Mutating a nanobody against phage shock protein A

The target is phage shock protein A from Acidobacteriota: MALLERVSALIRANLNDLIDRAEDPQKMLKQVILDMQNQMLQVKTQVAIAAADEHLLRKKQKENEDKHAEWMRKAELAVDKKQDDLARAAIERGMGYKNLAHDFGEEIEHQKTQVDNLRSAMRKLEQKLTEAQAKSELLIAKHRRSRALTKASQARMAAHDESKMGTFDRMKNKVHSEEAMGQAMAEMANDNVDEKLDSLDRNDEIERLLADLKARRGVA

The starting nanobody, numbered sequentially along its chain: EVQLVESGGGVVQPGRSLRLSCAASGFTFSDYSMHWVRQAPGKGLEWIGNILEFGFKYYNPSLKSLVTISRDDSTNTLYLQMNSLRAEDTAIYYCARGTVSYRGGRVSERLDSWGKGTLVTVSS

A model of the two together, with the target as the first chain:
Amino acid sequence: MALLERVSALIRANLNDLIDRAEDPQKMLKQVILDMQNQMLQVKTQVAIAAADEHLLRKKQKENEDKHAEWMRKAELAVDKKQDDLARAAIERGMGYKNLAHDFGEEIEHQKTQVDNLRSAMRKLEQKLTEAQAKSELLIAKHRRSRALTKASQARMAAHDESKMGTFDRMKNKVHSEEAMGQAMAEMANDNVDEKLDSLDRNDEIERLLADLKARRGVA
Amino acid sequence: EVQLVESGGGVVQPGRSLRLSCAASGFTFSDYSMHWVRQAPGKGLEWIGNILEFGFKYYNPSLKSLVTISRDDSTNTLYLQMNSLRAEDTAIYYCARGTVSYRGGRVSERLDSWGKGTLVTVSS
């Protein structure tokens, strides 16, 4: 199963059904969380690669746009000197670069769509991972009430967190092998669309909380 | 109730193109992966490809250059564009919804809801 097919299945998983059907819901949910975390790292890597490819296409487009402008200036000079054959040759070369810049522009739009789709998958998986982690914490709280809470239960959660060290080491090694990706990751960090969407969500929740506070204080 | 209704089939000449549609209702279309599958006369089911809820597509390698899958979440419609049609592309074409299957905490996918299909006949 391809990475994004597995991510799609994880996003669509009904966690309540998994919990209700599992012989050991805590163990099952821990395994699903680990799978989600692993797929999240791989998706983040794919986002970085796709964003780097978009950056390279934009650079190529700019290079061809600059060459077009250069040859059009040469054509103007040739016209000023009444050298029409040279002007025609310069225009022809300039048109070639303009056409290449247009072609890169089309590829940039396709690549941007791919980057947007990968980021959407990443956000959806992140939301699902948060849900799974919250349900895991609720299961622990329910068992805490029926049994004395022990360090073994908390150690099992800590062992889960410690297994992230292996994942982190793999991510660190990947970063070292793909040092050229540093510019792409910086470009992703500068993409303020995701920040704006997060800000809108936070603002809506803040307004709800403020309205609730006003209602309580107004009654008083 | 999940409903998938294919349309756009018919008789078409070899070498021509054809676009199939699948209208979806009864579920949140934008949350599901969608698939195209076909069955030639007297043969088994052949998976054509899918499109994920976030837009990525996977194709049967033998059909990859001949087909394009797309979706429009605003109209709840799945599309199959077929080009350079051949006589061997004569089949009933089905759209199907991908759903999550569980086994011991492992997550996989299966096709749980199918349309009735639309017949495409490629003949001179």

Every structure and binding outcome here is a computational prediction, not a measurement.

Problem 1. The reference, meaning the best design so far, is initially the starting nanobody. Make a call on its mutations p.Phe54Leu, p.Phe56Ile and p.Gly105Arg: keep, cut or indifferent?

Solution. Cut; predicted binding worsens greatly. In the reference, the two CDR2 phenylalanines cover target helix residues including Leu4, Leu118 and Ala121, while binder Gly105 grazes target Met28. The variant has no reliable pose, perhaps because smaller side chains cannot replace the rings.

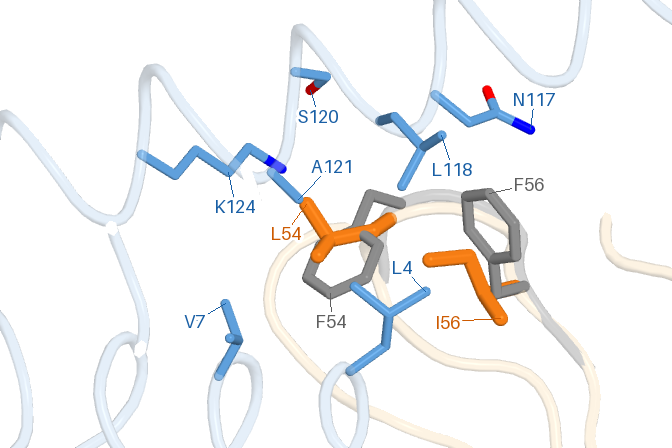
Overlay of p.Phe54Leu and p.Phe56Ile near target Leu4 and Ala121, with old side chains gray, new ones orange and target residues blue. These views use one predicted model apiece and draw its polar contacts as dashes; some don't hold up in repeat predictions, and the text doesn't count them.

Problem 2. Does the variant with p.Tyr58Phe and p.Glu109Asp bind more tightly than the reference?

Solution. No; predicted binding is far weaker. Binder Tyr58 originally lies against target Ala2 and Glu5, and binder Glu109 forms a salt bridge with target Arg12. No dependable pose emerges to show which mutation matters.

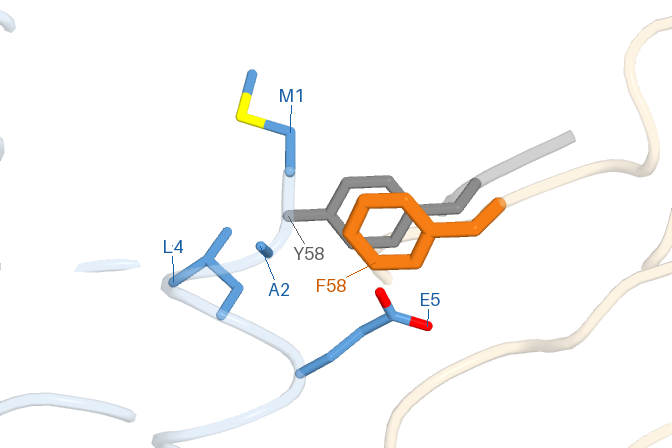
Mutation p.Tyr58Phe beside target Ala2 and Glu5.

Problem 3. If I introduce p.Ser33Glu, p.Phe54Leu and p.Gly55Gln, does binding go down?

Solution. Yes, it is predicted to drop sharply. The binder gives up Ser33, which hydrogen-bonds to target Arg12, along with the Phe54 ring and a glycine skimming target Asn117. Crowding or lost packing may explain why the variant cannot be placed reliably.

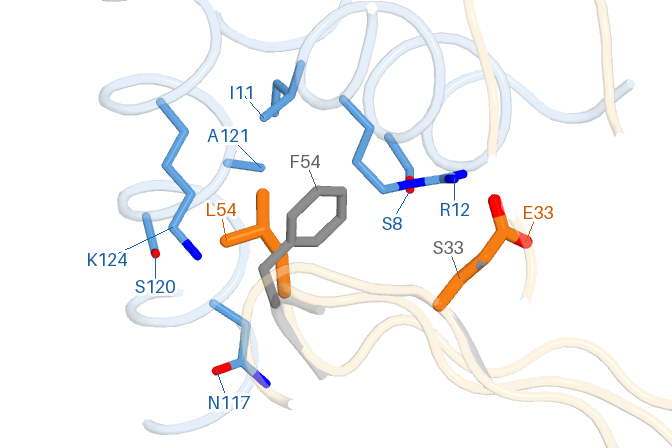
Overlay of p.Phe54Leu and p.Ser33Glu near target Arg12 and Ala121.

Problem 4. Before p.Tyr58Phe and p.Tyr102Phe go on the order sheet, do they hurt binding?

Solution. Yes, modelled binding suffers. In CDR3, Phe102 gains contact with target Met28 and Val32 but loses tyrosine's hydrogen bond to the target's Asn14 backbone. Binder Phe58 adds target Leu4. The extra packing apparently does not repay the removal of two hydroxyls here.

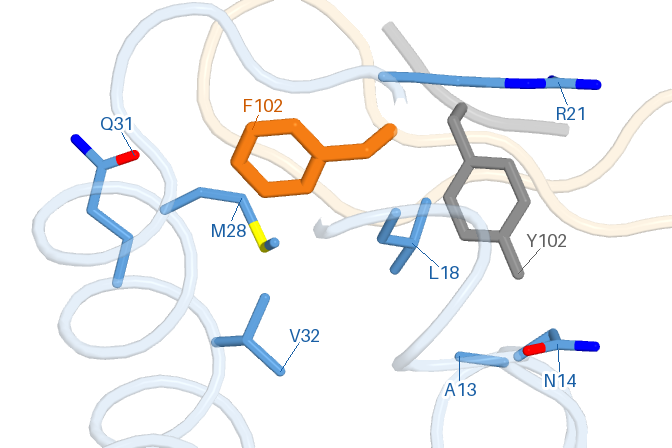
Mutation p.Tyr102Phe among target Asn14, Leu18, Met28 and Val32.

Problem 5. Is the nanobody a worse binder than the reference after p.Asn50Phe and p.Tyr102Phe?

Solution. Yes, it is predicted to bind far worse. Both mutations remove hydrogen-bonding groups, whose partners are target Glu5 and Asn14 respectively, and no convincing pose remains. Since Phe102 retains a pose in trial 4, suspicion falls on the bulky Phe50.

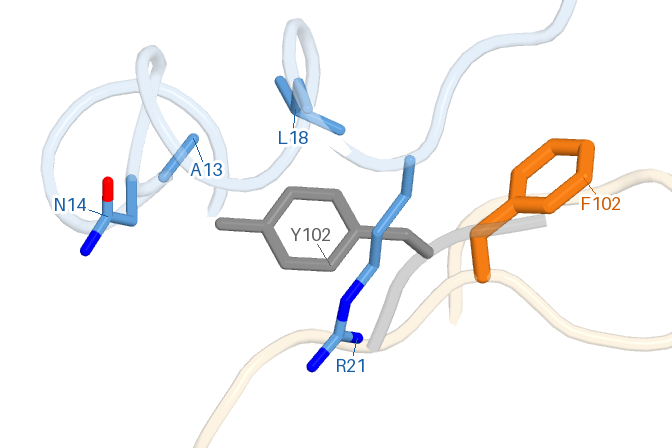
Overlay of p.Tyr102Phe near target Asn14 and Leu18.

Problem 6. May I ask whether p.Tyr58Phe and p.Val100Gly reduce the hold on the target?

Solution. No, the predicted hold becomes firmer, and this variant becomes the reference. Binder Phe58 keeps tyrosine's contacts, while Gly100 only brushes target Ala9, Arg12 and Ala13, where valine rests in the starting design. The pose shifts, bringing binder Tyr32 against target Arg12 and binder Tyr102 against target Leu10. Removing bulk may let CDR3 settle differently.

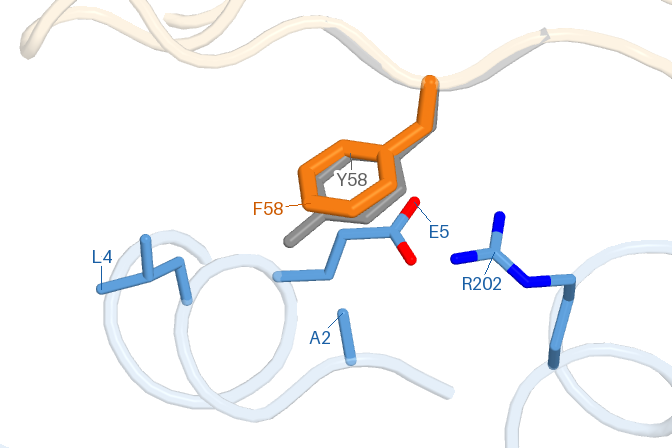
Overlay of p.Tyr58Phe near target Ala2, Leu4 and Glu5.

Problem 7. Make a call on p.Phe54Asn with p.Tyr102Arg: keep, cut or indifferent?

Solution. Cut; computed binding worsens greatly. In the reference, binder Phe54 touches target Leu4, Val7, Ser8 and Ala121, and binder Tyr102 touches target Leu10, Ala13, Leu18 and Val32. The variant sits differently, with neither replacement in steady contact. Asparagine probably suits the largely nonpolar first patch poorly.

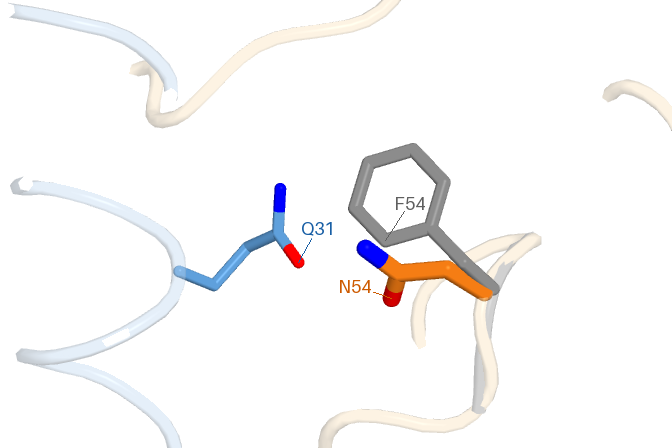
Overlay of p.Phe54Asn with target Gln31.

Problem 8. Does the variant with p.Phe58Tyr, p.Tyr102Lys and p.Glu109Leu bind more tightly than the reference?

Solution. Yes, it is predicted to bind more tightly, and all three mutations carry forward. In CDR3, Leu109 replaces a negative charge near target Glu5 and nestles against target Met1, Glu5, Ser8 and Ala9. Binder Lys102 lies along target Met28 and Val32, and the restored Tyr58 keeps the same partners as the pose shifts. Trading repulsion for packing plausibly helps, although no mutation is tested alone.

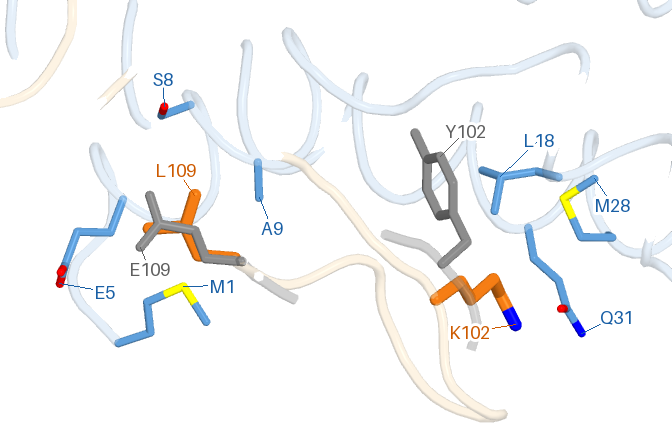
Mutations p.Tyr102Lys and p.Glu109Leu with target Met1, Glu5 and Met28.

Problem 9. If I introduce p.Gly55Ala and p.Gly100Gln, does binding go down?

Solution. Yes, predicted binding drops steeply. Binder Gly55 lightly touches target Asn117, and binder Gly100 skims the target around Ala9 and Arg12. The variant lacks a trustworthy pose, suggesting that at least one site needs glycine's small size or backbone freedom.

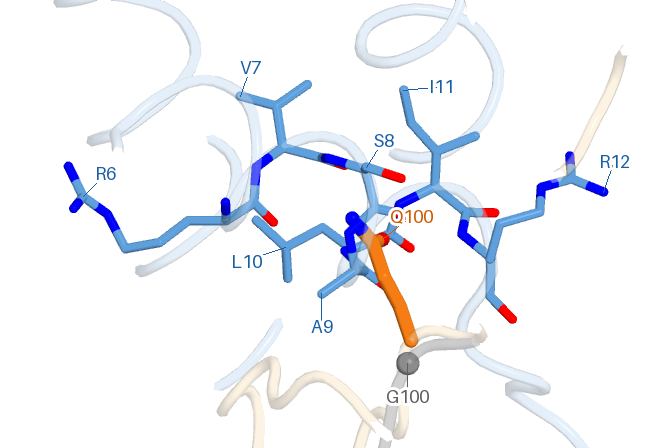
Overlay of p.Gly100Gln near target Ala9 and Arg12.

Problem 10. Before I order p.Tyr32Thr, p.Tyr58Phe and p.Val107Leu, do they hurt binding?

Solution. Yes, modelled binding suffers badly. In a different pose, binder Thr32 scarcely reaches target Arg12, and binder Phe58 exchanges target Ala2 and Glu5 for Met1. Binder Leu107 loses valine's contact with target Ala9 and Leu10. Because Phe58 is tolerated in trial 6, the other mutations are likelier causes.

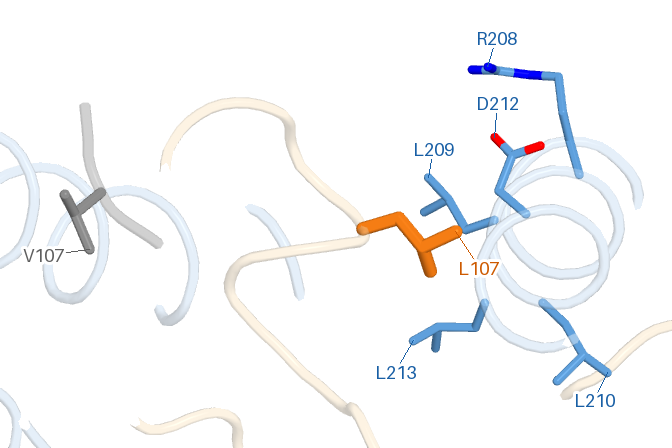
Overlay of p.Val107Leu with target Leu209, Leu210 and Leu213.

Problem 11. Is the nanobody a worse binder than the reference after p.Lys102Ile and p.Arg106Asp?

Solution. No, it is predicted to bind about the same, so the reference stays. With a shift in pose, binder Ile102 keeps target Val32 and swaps Met28 for Ala13 and Leu18. Binder Asp106 makes no steady contact, losing both arginine's salt bridge to target Asp35 and its proximity to the like-charged target Arg6. Gains and losses may cancel.

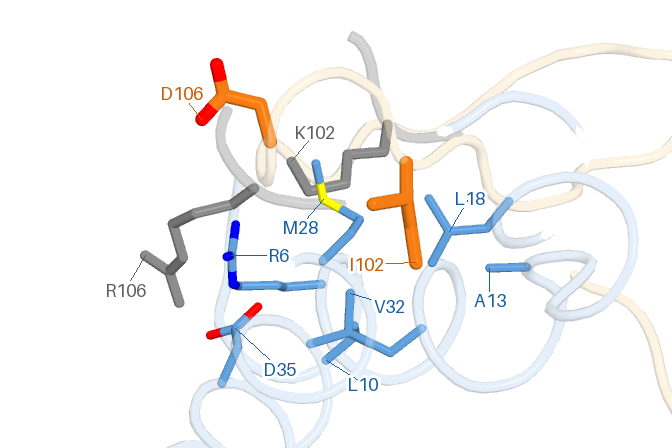
Mutations p.Lys102Ile and p.Arg106Asp with target Arg6, Leu18, Val32 and Asp35.

Problem 12. May I ask whether p.Asn50Leu, p.Gly98Tyr and p.Arg106Lys loosen the hold on the target?

Solution. Yes, the predicted hold is greatly reduced, with no reliable pose. Leucine cannot reproduce binder Asn50's hydrogen bond to target Glu5, and tyrosine adds bulk where binder Gly98 grazes target Arg12. Either seems more disruptive than Lys106, which preserves the charge.

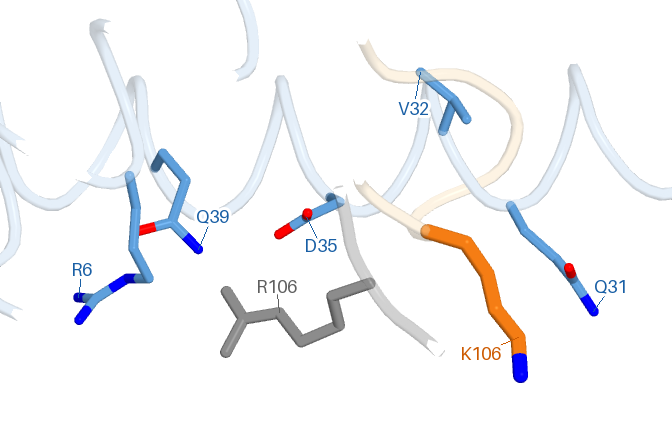
Overlay of p.Arg106Lys near target Arg6 and Asp35.

Problem 13. Make a call on p.Asp31Ser, p.Tyr32Met and p.Phe54Ser: keep, cut or indifferent?

Solution. Cut; expected binding is far worse. In the reference, CDR1 meets target Arg12 through a backbone hydrogen bond from Asp31 and packing by Tyr32, while binder Phe54 covers target Val7, Ile11 and Ala121. Losing two rings may be why no credible pose appears.

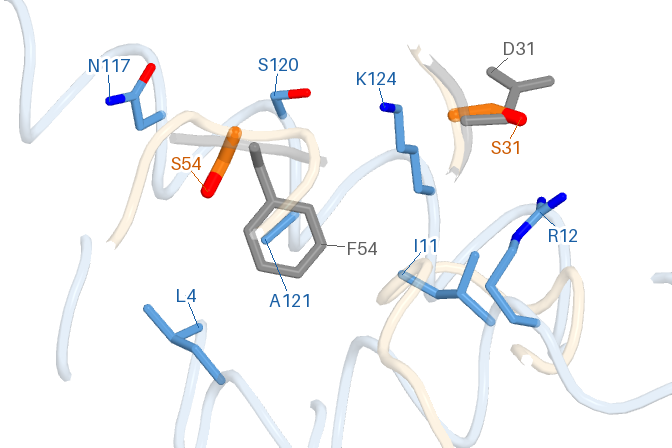
Overlay of p.Phe54Ser and p.Asp31Ser near target Ile11, Arg12 and Ala121.

Problem 14. Does the variant with p.Arg106Lys and p.Leu109Lys bind more tightly than the reference?

Solution. No; predicted binding is much weaker, and the pose is uncertain. Binder Lys109 puts a charge where leucine fits against target Met1 and Ala9, which may be costly despite the nearby target Glu5. Binder Lys106 may also pair less well than arginine with target Asp35.

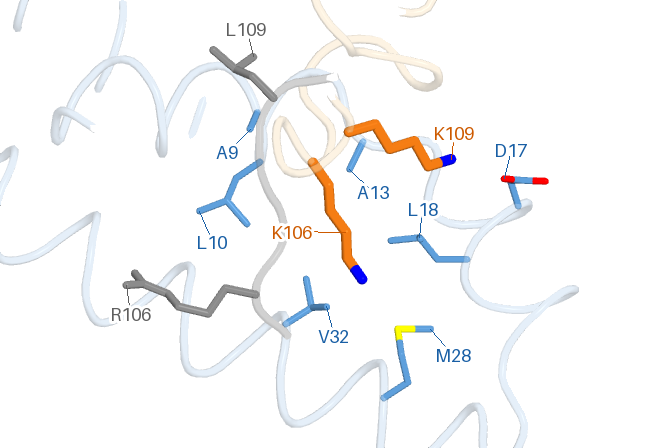
Overlay of p.Leu109Lys and p.Arg106Lys with target Ala9, Leu18 and Val32.

Problem 15. If I introduce p.Tyr32Gln, p.Gly100Met and p.Arg106Asp, does binding go down?

Solution. Yes, computed binding falls sharply, leaving no dependable pose. Binder Asp106 is tolerated in trial 11, so the likelier causes are removing the Tyr32 ring from target Arg12 and adding bulk nearby at binder position 100.

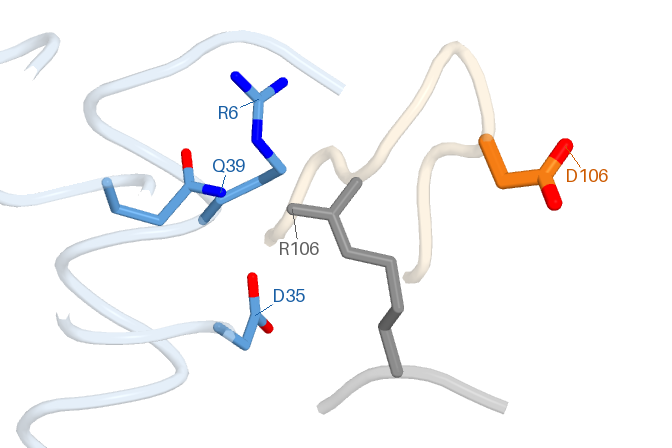
Overlay of p.Arg106Asp near target Arg6, Asp35 and Gln39.

The best design overall comes from trial 8 and is predicted to bind far better than the start, with a confidently modelled interface. Its net mutations are p.Val100Gly, p.Tyr102Lys and p.Glu109Leu: EVQLVESGGGVVQPGRSLRLSCAASGFTFSDYSMHWVRQAPGKGLEWIGNILEFGFKYYNPSLKSLVTISRDDSTNTLYLQMNSLRAEDTAIYYCARGTGSKRGGRVSLRLDSWGKGTLVTVSS

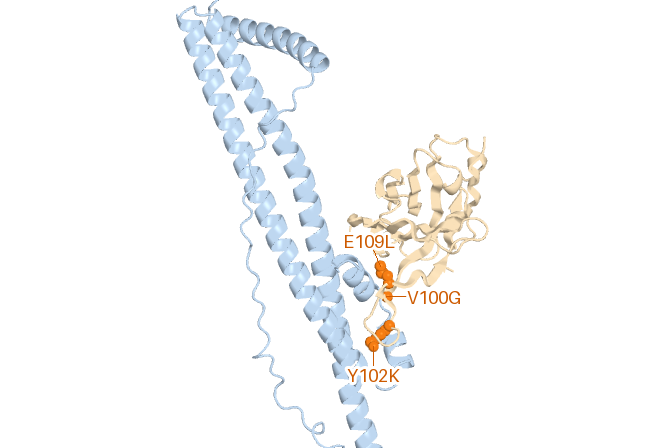
The final complex, with the target pale blue, the binder pale orange and side chains that differ from the start as orange spheres.

Against this target, the predictions favor aromatic CDR2 side chains, Phe54 and Phe56, on the helical surface around target Leu4, Val7, Leu118 and Ala121. Binder Asn50 and Glu53 supply hydrogen bonds to target Glu5 and Ser8, binder Leu52 and Tyr58 add packing at target Glu5, and binder Asp31 and Tyr32 engage target Arg12.

In CDR3, they favor a tiny residue at 100, valine at 107 and an uncharged, hydrophobic side chain at 109. Position 102 accepts lysine or isoleucine against target Val32, and the Arg106 salt bridge appears dispensable, at least alongside Ile102. Since every trial combines mutations, these preferences are inferences. The predictions argue against removing the rings at binder positions 32, 54 and 56, making 50 hydrophobic, enlarging the glycines at 55, 98 and 100, or placing a charge at 109.